# Design review: a minibinder against a NusG-like N-terminal domain

The target is a NusG-like N-terminal domain-containing protein from Bacteroidota, and the sequence used here may be a single domain of it.

Target sequence: MSFSQNDGIKVATQPVKRKLTVPSKNRNWFVLYTAPRAEKKAKLELEYRGYEVFLPMTKSLRIWKNRQKKLIDSVLFPSYIFVKTDERYLAEICRINKIATYIHCGGKPCKVSPECIEAIKCMLSMDQEISVGNDFIEGESVRIVEGPLAGYNGVLVQQKSKTKFGIHLKEINQVASIEICTSALEKF

The binder is a 68-residue minibinder built on two helices.

Starting sequence: SEYTYEQLDNLFDEFKAEFKRREREVYKHGPGSKEYKKLMREINAFVPAGIDFFLEKYEELEEEEAQQ

Modelled complex:
């Protein structure tokens, strides 16, 4: 509701519908915290308002009420969504219903590197299972030298006694990881 | 499970309202002031605690629903 006064002409206001003319150097990736199960609705609302949004999704196996196992689309990082914008718009973004806040680092909005975002997008395109979690033992820094992820840097991680290549999203303390042959990796 | 989906949705609305109350208190102080920094640290503790709570409780409900 944007009308609040009777003493003069007030234009009803809407949330900013577009993020027009933001200089590219001021556009960064931020992490928004949403109500669980509201990530897709948040994505649609943000895109309607003209924001660039990334909601990573993957397939997961779920046991249904009738004990059938089905492959369903799942949010890769539940309750998190990424938005590329100027930080000046974050307060307005967080007025959207089901978006609670943005993730903070040292009293300022956390920025996620574009390289991290692109690595996750590449992983999702590989039609391969991606594990996500914070139950890991971080190993050496490595670079992939073979396959679709060649050129990306990350870490060796141990998850559930397996060694994997992982992208660490420190901002939310999560690792997205895939199994990979150690011969496709080199230390650096 | 301890909660229903509706109960968790209502608790999320309360969590957001509490975040907004804390954010408003921060804005009473200038950026960089001692009070601003202290209140921001308190928000930075409050938000992850809420996130962990909701992720845990929604996951419990989803596991129950999937196993029914």
């Amino acid at each position: 509701m944007s009308f609040s006064q009777n003493d003069g002409i007030k234009v009803a206001t809407q949330p900013v519908k577009r993020k027009l003319t933001v200089p590219s150097k001021n556009r960064n990736w931020f992490v928004l915290y949403t109500a669980p199960r509201a990530e897709k609705k948040a994505k649609l609302e943000l895109e309607y308002r003209g924001y660039e949004v990334f909601l990573p999704m993957t397939k997961s196996l779920r046991i249904w009420k009738n004990r059938q196992k089905k492959l369903i689309d799942s949010v890769l990082f539940p309750s998190y969504i990424f938005v590329k914008t100027d930080e000046r718009y974050l307060a307005e973004i967080c007025r959207i219903n089901k978006i609670a806040t943005y993730i903070h680092c040292g009293g300022k909005p956390c920025k996620v590197s574009p390289e991290c975002i692109e690595a996750i997008k590449c992983m999702l395109s590989m039609d391969q299972e991606i594990s996500v979690g914070n139950d890991f033992i971080e190993g050496e820094s490595v670079r992939i030298v073979e396959g679709p992820l060649a050129g990306y840097n990350g870490v060796l991680v141990q998850q559930k006694s397996k060694t994997k290549f992982g992208i660490h999203l420190k901002e939310i303390n999560q690792v997205a990881s895939i199994e990979i042959c150690t011969s496709a990796l080199e230390k650096f | 499970s301890e909660y229903t989906y509706e109960q968790l949705d209502n608790l999320f609305d309360e969590f957001k309202a509490e975040f907004k109350r804390r954010e408003r208190e921060v804005y009473k102080h200038g950026p960089g002031s001692k009070e601003y920094k202290k209140l921001m640290r308190e928000i930075n503790a409050f938000v992850p605690a809420g996130i962990d709570f909701f992720l845990e409780k929604y996951e419990e409900l989803e596991e129950e629903e999937a196993q029914q």

The site on the target includes the stretch from Y33 to R37, where a strand runs into a loop, and the nearby P78, S79 and Y80. It also takes in C94 to G107, which passes from the end of a helix through a loop and a short strand into another loop, with R62, W64 and K65 at the margin.

All structures and binding outcomes described here are computed estimates that have not been tested in the laboratory. Each candidate is compared with the reference, meaning the best design so far, and its mutations are carried forward only if it becomes the new reference. The first reference is the starting design, which cannot be placed reliably on the target.

## Candidate 1: F12E

F12E, in the binder's first helix, is predicted to be harmful. It replaces an aromatic ring with a negatively charged side chain. Neither design has a dependable binding pose, so contacts cannot explain the result.

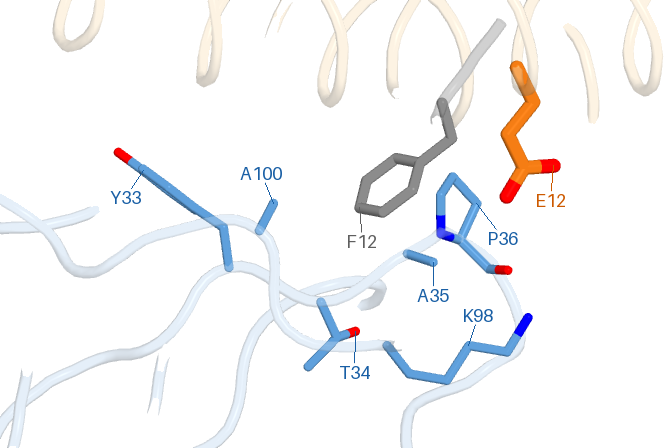
The binder's F12E mutation, with the old side chain in gray, the new one in orange, and target Y33, T34, A35, P36, K98 and A100 in blue. Throughout, dashed lines are the polar contacts of just the one model drawn; only those that persist from model to model count as bonds in the text.

## Candidate 2: N44E

With N44E, in the second helix, predicted affinity increases, and this candidate becomes the reference. The binder can now be placed on the target, with E44 grazing the target loop from H104 to G107. Glutamate reaches farther than asparagine and may suit the loop's histidine and backbone amides, although such faint contact is only a partial explanation.

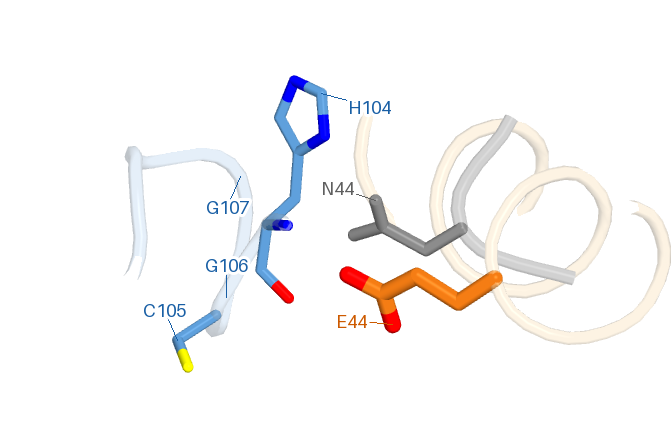
N44E beside target H104, C105, G106 and G107.

## Candidate 3: Q68E

Q68E leaves predicted affinity about the same and is not carried forward. The binder's last residue lies in its loop tail and only brushes target K65, whether it is glutamine or glutamate. An acid near a lysine can look attractive, but an exposed chain end is probably too mobile to benefit.

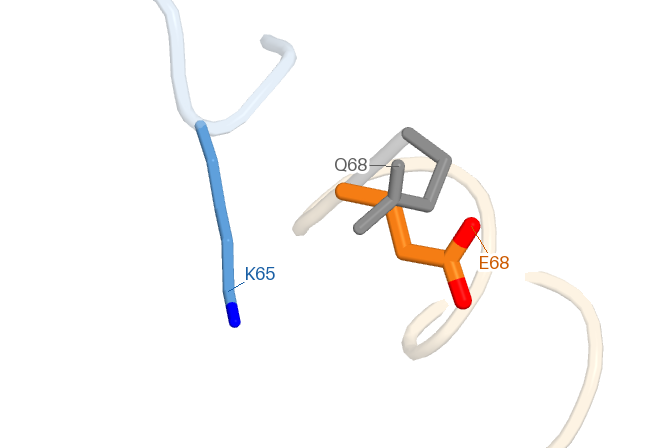
Q68E near target K65, with the old binder laid onto the new pose.

## Candidate 4: F15Y/F19Y

F15Y/F19Y is predicted to improve binding greatly, and both mutations join N44E in the reference. Each adds a hydroxyl to a ring in the first helix. Binder Y15 rests against target Y33 as the phenylalanine does, while binder Y19 keeps the packing against target T101 and adds a hydrogen bond to it.

Elsewhere, binder V47 now meets target Y33, and the backbones of binder D9 and G50 gain hydrogen bonds to target K98 and Y33, respectively. This suggests that both helices seat more closely. The Y19 bond is a plausible contributor, but neither mutation is tested alone.

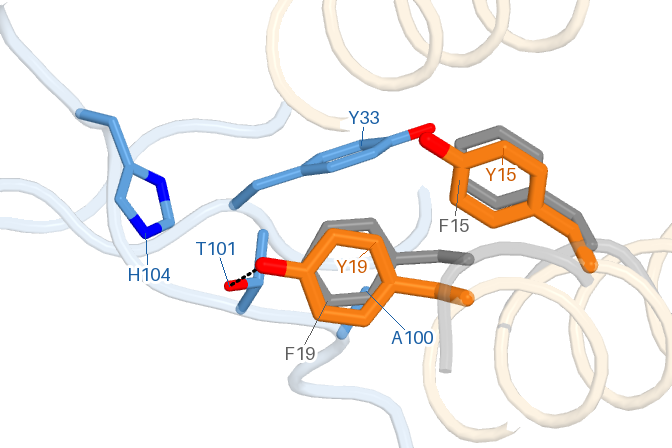
F15Y/F19Y with target Y33, A100, T101 and H104.

## Candidate 5: Y5R/F54H

Predicted affinity is much lower for Y5R/F54H. In the reference, Y5 of the binder's first helix lies against target R37 and hydrogen-bonds to it. Arginine in its place makes no lasting contact, perhaps because the like charges repel. In the second helix, H54 still meets target P36, though with a smaller, more polar ring.

Target K98 also loses its hydrogen bond to the binder's D9 backbone and its salt bridge with binder D13. The cost cannot be divided between the two mutations.

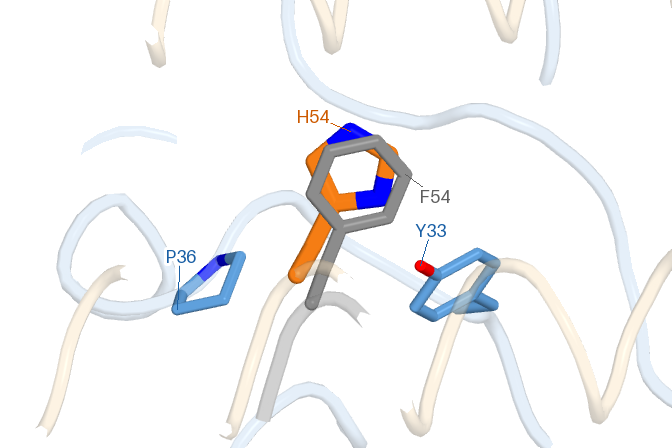
F54H next to target Y33 and P36.

## Candidate 6: L55F

The L55F candidate is expected to be a far weaker binder. L55, in the binder's second helix, nestles against target P36, P78 and S79, whereas phenylalanine finds no stable contact. The binder's D9 backbone loses its bond to target K98, and target Y33 loses both the packing of binder V47 and a bond to the I51 backbone. The larger, rigid ring probably fits poorly and shifts the helix.

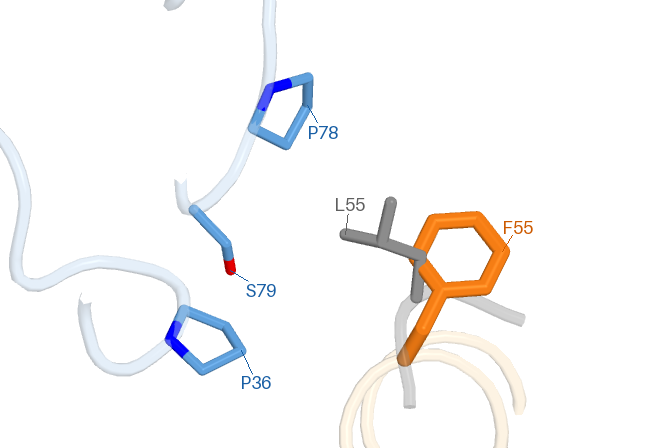
L55F with target P36, P78 and S79.

## Candidate 7: F12L

F12L is predicted to impair binding severely. In the reference, binder F12 sits among target Y33, T34, A35, K98 and A100, bridging two segments of the site. With leucine, the binder no longer has a reliable pose. Hydrophobic character alone appears insufficient here, and the breadth and flatness of the ring may be what the site needs.

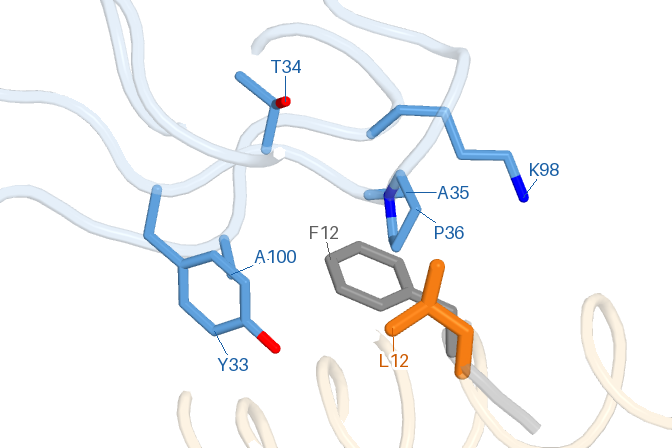
F12L among target Y33 to P36, K98 and A100, with the variant laid onto the earlier design's pose.

## Candidate 8: K16I

With K16I, predicted affinity decreases sharply. K16, in the binder's first helix, lies along target I99 and A100 and donates hydrogen bonds to the backbone of target C94, I96 and I99. Carbonyls left exposed near the end of a helix are natural partners for a lysine amine.

Isoleucine cannot make those bonds and keeps only the A100 contact. Binder F12 slips from target T34 and K98 toward P36, and the D9 backbone loses its bond to target K98. New bonds from binder K20 and E44 to the target backbone at A100 and G106 apparently do not compensate.

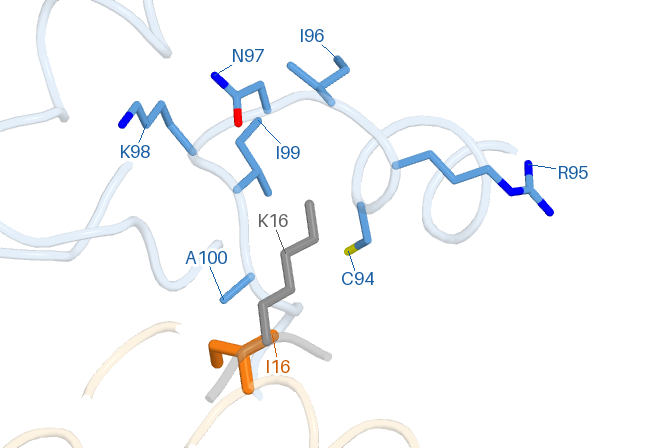
K16I beside the target segment from C94 to A100.

## Candidate 9: F12H

F12H gives a much lower predicted affinity. The phenylalanine's packing between the target's Y33 and K98 segments gives way to an uncertain placement of the whole binder. Histidine is flat and aromatic, but it is also smaller and more polar, so a ring alone does not seem to be enough.

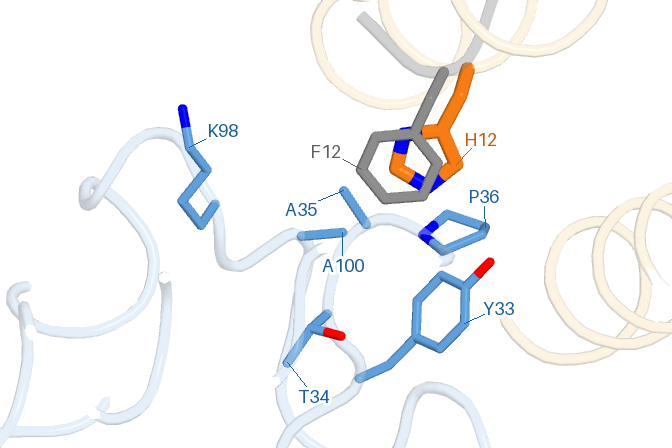
F12H with target Y33 to P36, K98 and A100.

## Candidate 10: F12Y/Y58E

F12Y/Y58E is predicted to be very harmful, and no trustworthy pose emerges. A hydroxyl at binder position 12 may lack room or a partner in the space that phenylalanine fills. In the second helix, Y58E removes a ring that covers target P36 and R37. Either change could be responsible, so tyrosine at position 12 cannot be judged separately.

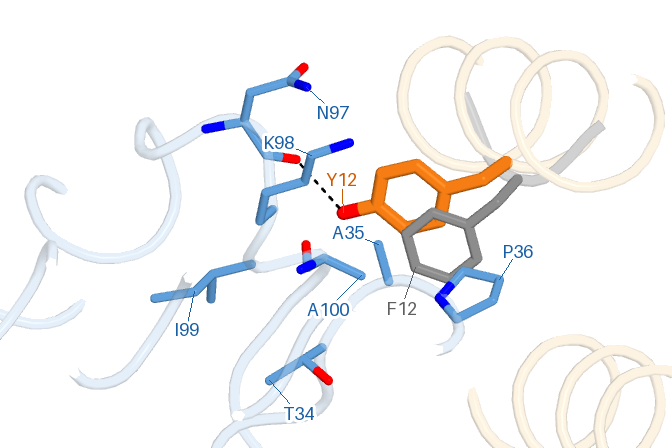
F12Y amid target T34 to P36 and N97 to A100.

## Candidate 11: K16L

K16L is expected to make a much weaker binder. Like isoleucine, leucine touches target A100 but gives up the lysine's bonds to the backbone of C94, I96 and I99. Binder F12 again trades target T34 and K98 for P36, the D9 backbone bond disappears, and binder K20 bonds to the target's A100 backbone. Two differently branched side chains behave alike, which points to the missing amine and reach as the likely cause.

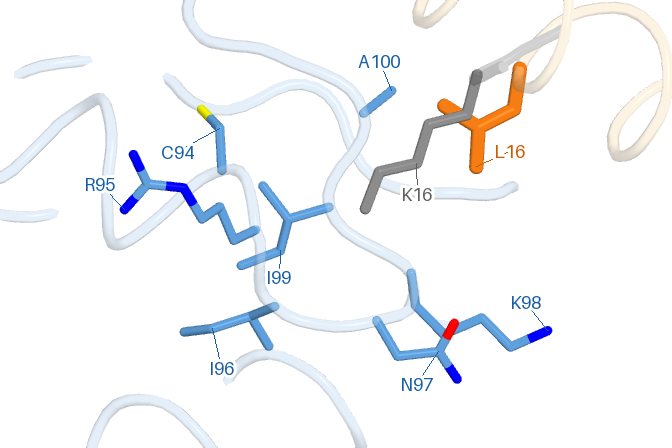
K16L alongside target residues C94 to A100.

## Candidate 12: F12W/D13W

Predicted affinity decreases steeply with F12W/D13W, and the binder's position becomes uncertain. Tryptophan may be too large for the space that F12 occupies, while the neighboring mutation removes the acid that forms a salt bridge with target K98. Both explanations are reasonable, and this candidate does not distinguish them.

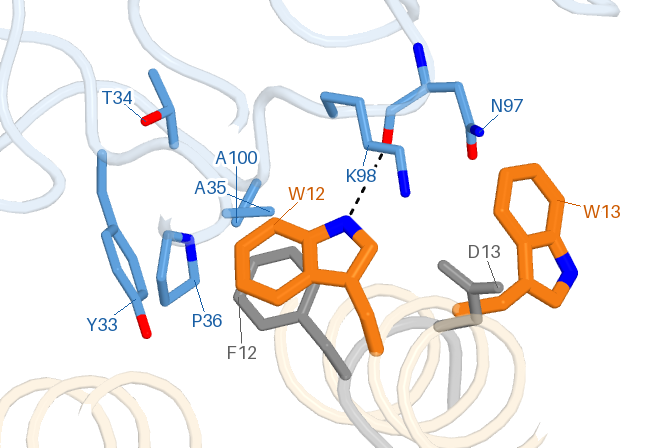
F12W/D13W with target Y33 to P36, N97, K98 and A100.

## Candidate 13: E44Y/A66D

E44Y/A66D, a pair in the second helix, is predicted to impair binding. In the current reference, binder E44 leans on target H104 and hydrogen-bonds to the G107 backbone, and tyrosine preserves both interactions. Binder A66 only skims target R62 to K65, whereas aspartate presses against R62 and W64 and forms a salt bridge with R62.

The visible loss is the contact between binder M40 and target G107. The contacts do not clearly explain the outcome, but they show that a design can gain a salt bridge and still fare worse.

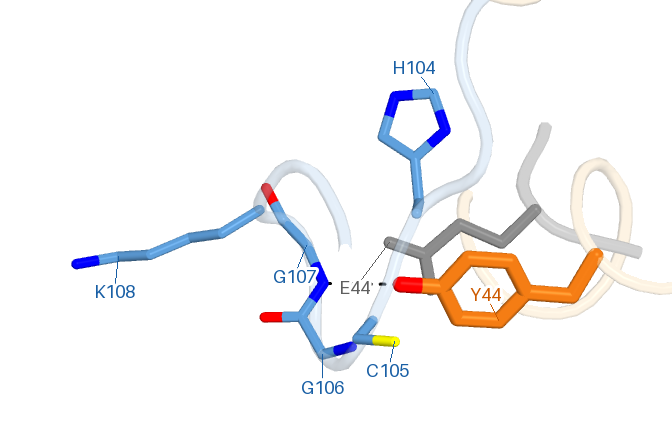
E44Y beside target residues H104 to K108.

## Candidate 14: F12D/E65L

For F12D/E65L, predicted affinity is far lower, and the binder cannot be positioned with confidence. Aspartate puts a short, charged group in place of the well-packed F12 ring. E65, late in the binder's second helix, has only a glancing contact with target W64 in the reference. Position 12 is the likelier cause given its single mutations, although E65L may contribute.

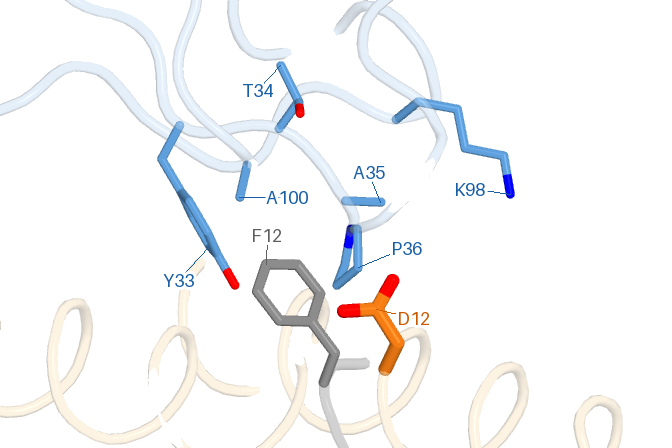
F12D near target Y33 to P36, K98 and A100.

## Candidate 15: G50A

G50A is predicted to be highly harmful. Glycine in the binder's second helix lets target Y33 approach closely enough to hydrogen-bond with the backbone. Alanine hardly contacts Y33, which also loses the packing of binder V47 and its bond to the I51 backbone. The bond from the binder's D9 backbone to target K98 goes too. Alanine usually stabilizes a helix, but here even a methyl group seems to obstruct the fit.

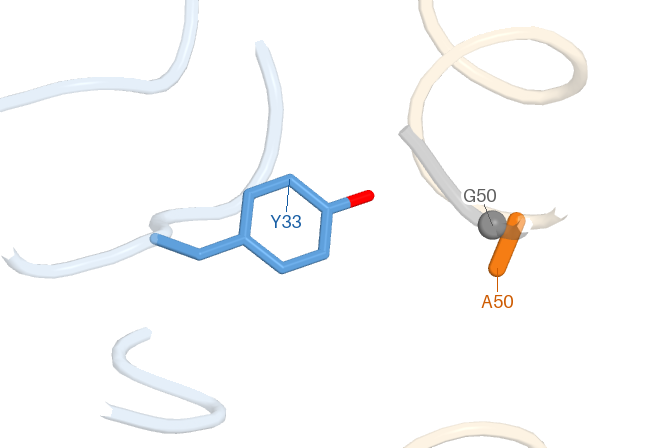
G50A and target Y33.

## Candidate 16: I43L

I43L is predicted to be helpful and joins N44E/F15Y/F19Y in the reference. Neither side chain at this second-helix position makes sustained contact with the target, so the interface offers no direct explanation. Leucine favors helices more than the beta-branched isoleucine does, and it may steady the binder next to E44 or improve its internal packing.

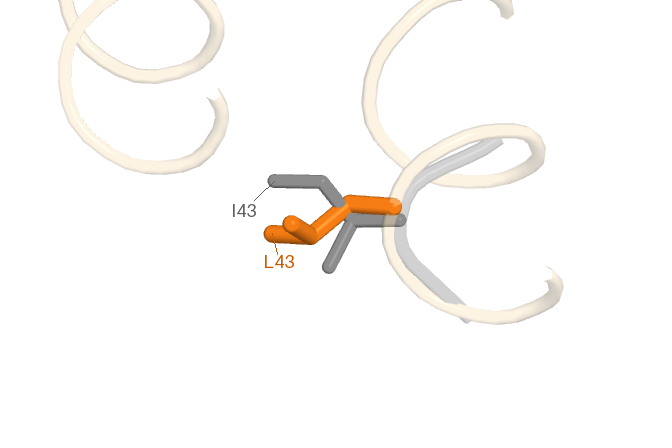
I43L, with no target residue close enough to be drawn.

## Candidate 17: L55A

Predicted affinity is lower with L55A. Binder L55 fits against target P36 and P78 in the current reference, while alanine scarcely reaches P36. Lost nonpolar contact with the proline rings probably accounts for the decline. The penalty is milder than that of L55F against an earlier reference, and together they suggest a spot suited to a medium-sized side chain.

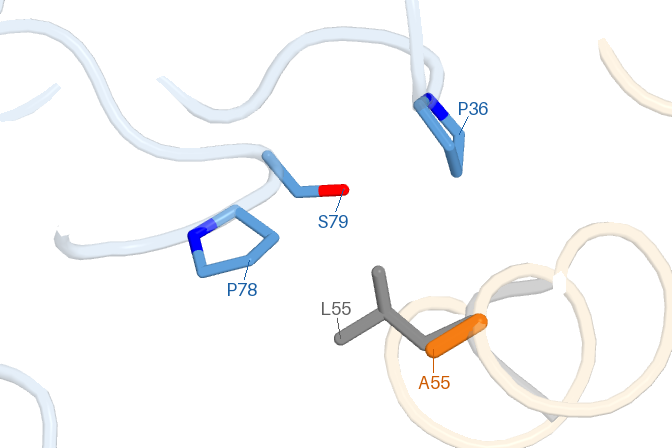
L55A near target P36, P78 and S79.

## Candidate 18: D9G

D9G is predicted to be harmless, but it brings no clear gain and is not kept. The hydrogen bond from this first-helix position to target K98 uses the binder's backbone, so glycine retains it. Binder Y5 loses its packing and hydrogen bond with target R37 at no evident cost, which suggests that their loss alone does not explain the Y5R/F54H result.

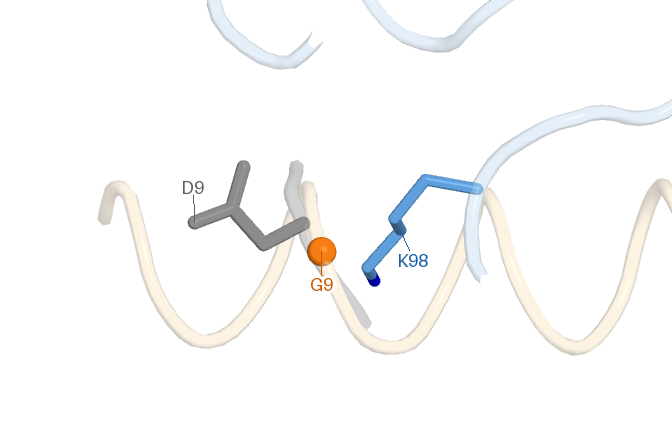
D9G beside target K98.

## The final design: F15Y/F19Y/I43L/N44E

Candidate 16 is the best design overall. It has a confidently modeled interface and is expected to be a far stronger binder than the starting design.

Final sequence: SEYTYEQLDNLFDEYKAEYKRREREVYKHGPGSKEYKKLMRELEAFVPAGIDFFLEKYEELEEEEAQQ

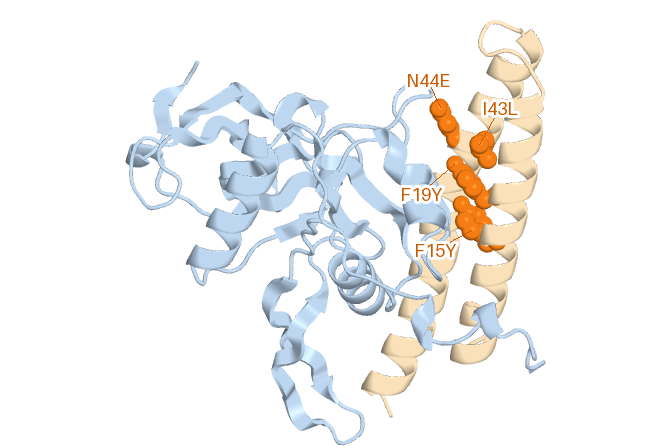
The whole final complex, with the target in pale blue, the binder in pale orange and the side chains of F15Y/F19Y/I43L/N44E as orange spheres.

## What this target wants from a binder

On the first helix, the predictions favor phenylalanine at position 12, bridging the target's Y33 and K98 segments, and lysine at 16, bonding to the target backbone at C94, I96 and I99. Tyrosines at 15 and 19 are favored as a pair, meeting target Y33 and T101. Binder D13 adds a salt bridge to target K98, though its individual value is untested.

On the second helix, the predictions favor glycine at 50, leaving room for target Y33 alongside binder V47 and I51, and leucine at 55 against target P36 and P78. Glutamate is preferred to asparagine at 44, facing the target's H104 loop, and leucine to isoleucine at 43, away from direct contact. Binder F54 and Y58 cover target P36, and E62 pairs with target R37, but no candidate isolates their contributions.

The changes to avoid, according to the predictions, are smaller or more polar residues at 12, aliphatic replacements at 16, even a methyl group at 50, and either a bulky ring or a very short side chain at 55. Larger rings at 12 also look unfavorable, though they appear only in double mutants. Positions 9 and 68 tolerate the substitutions tried, with little change in predicted affinity.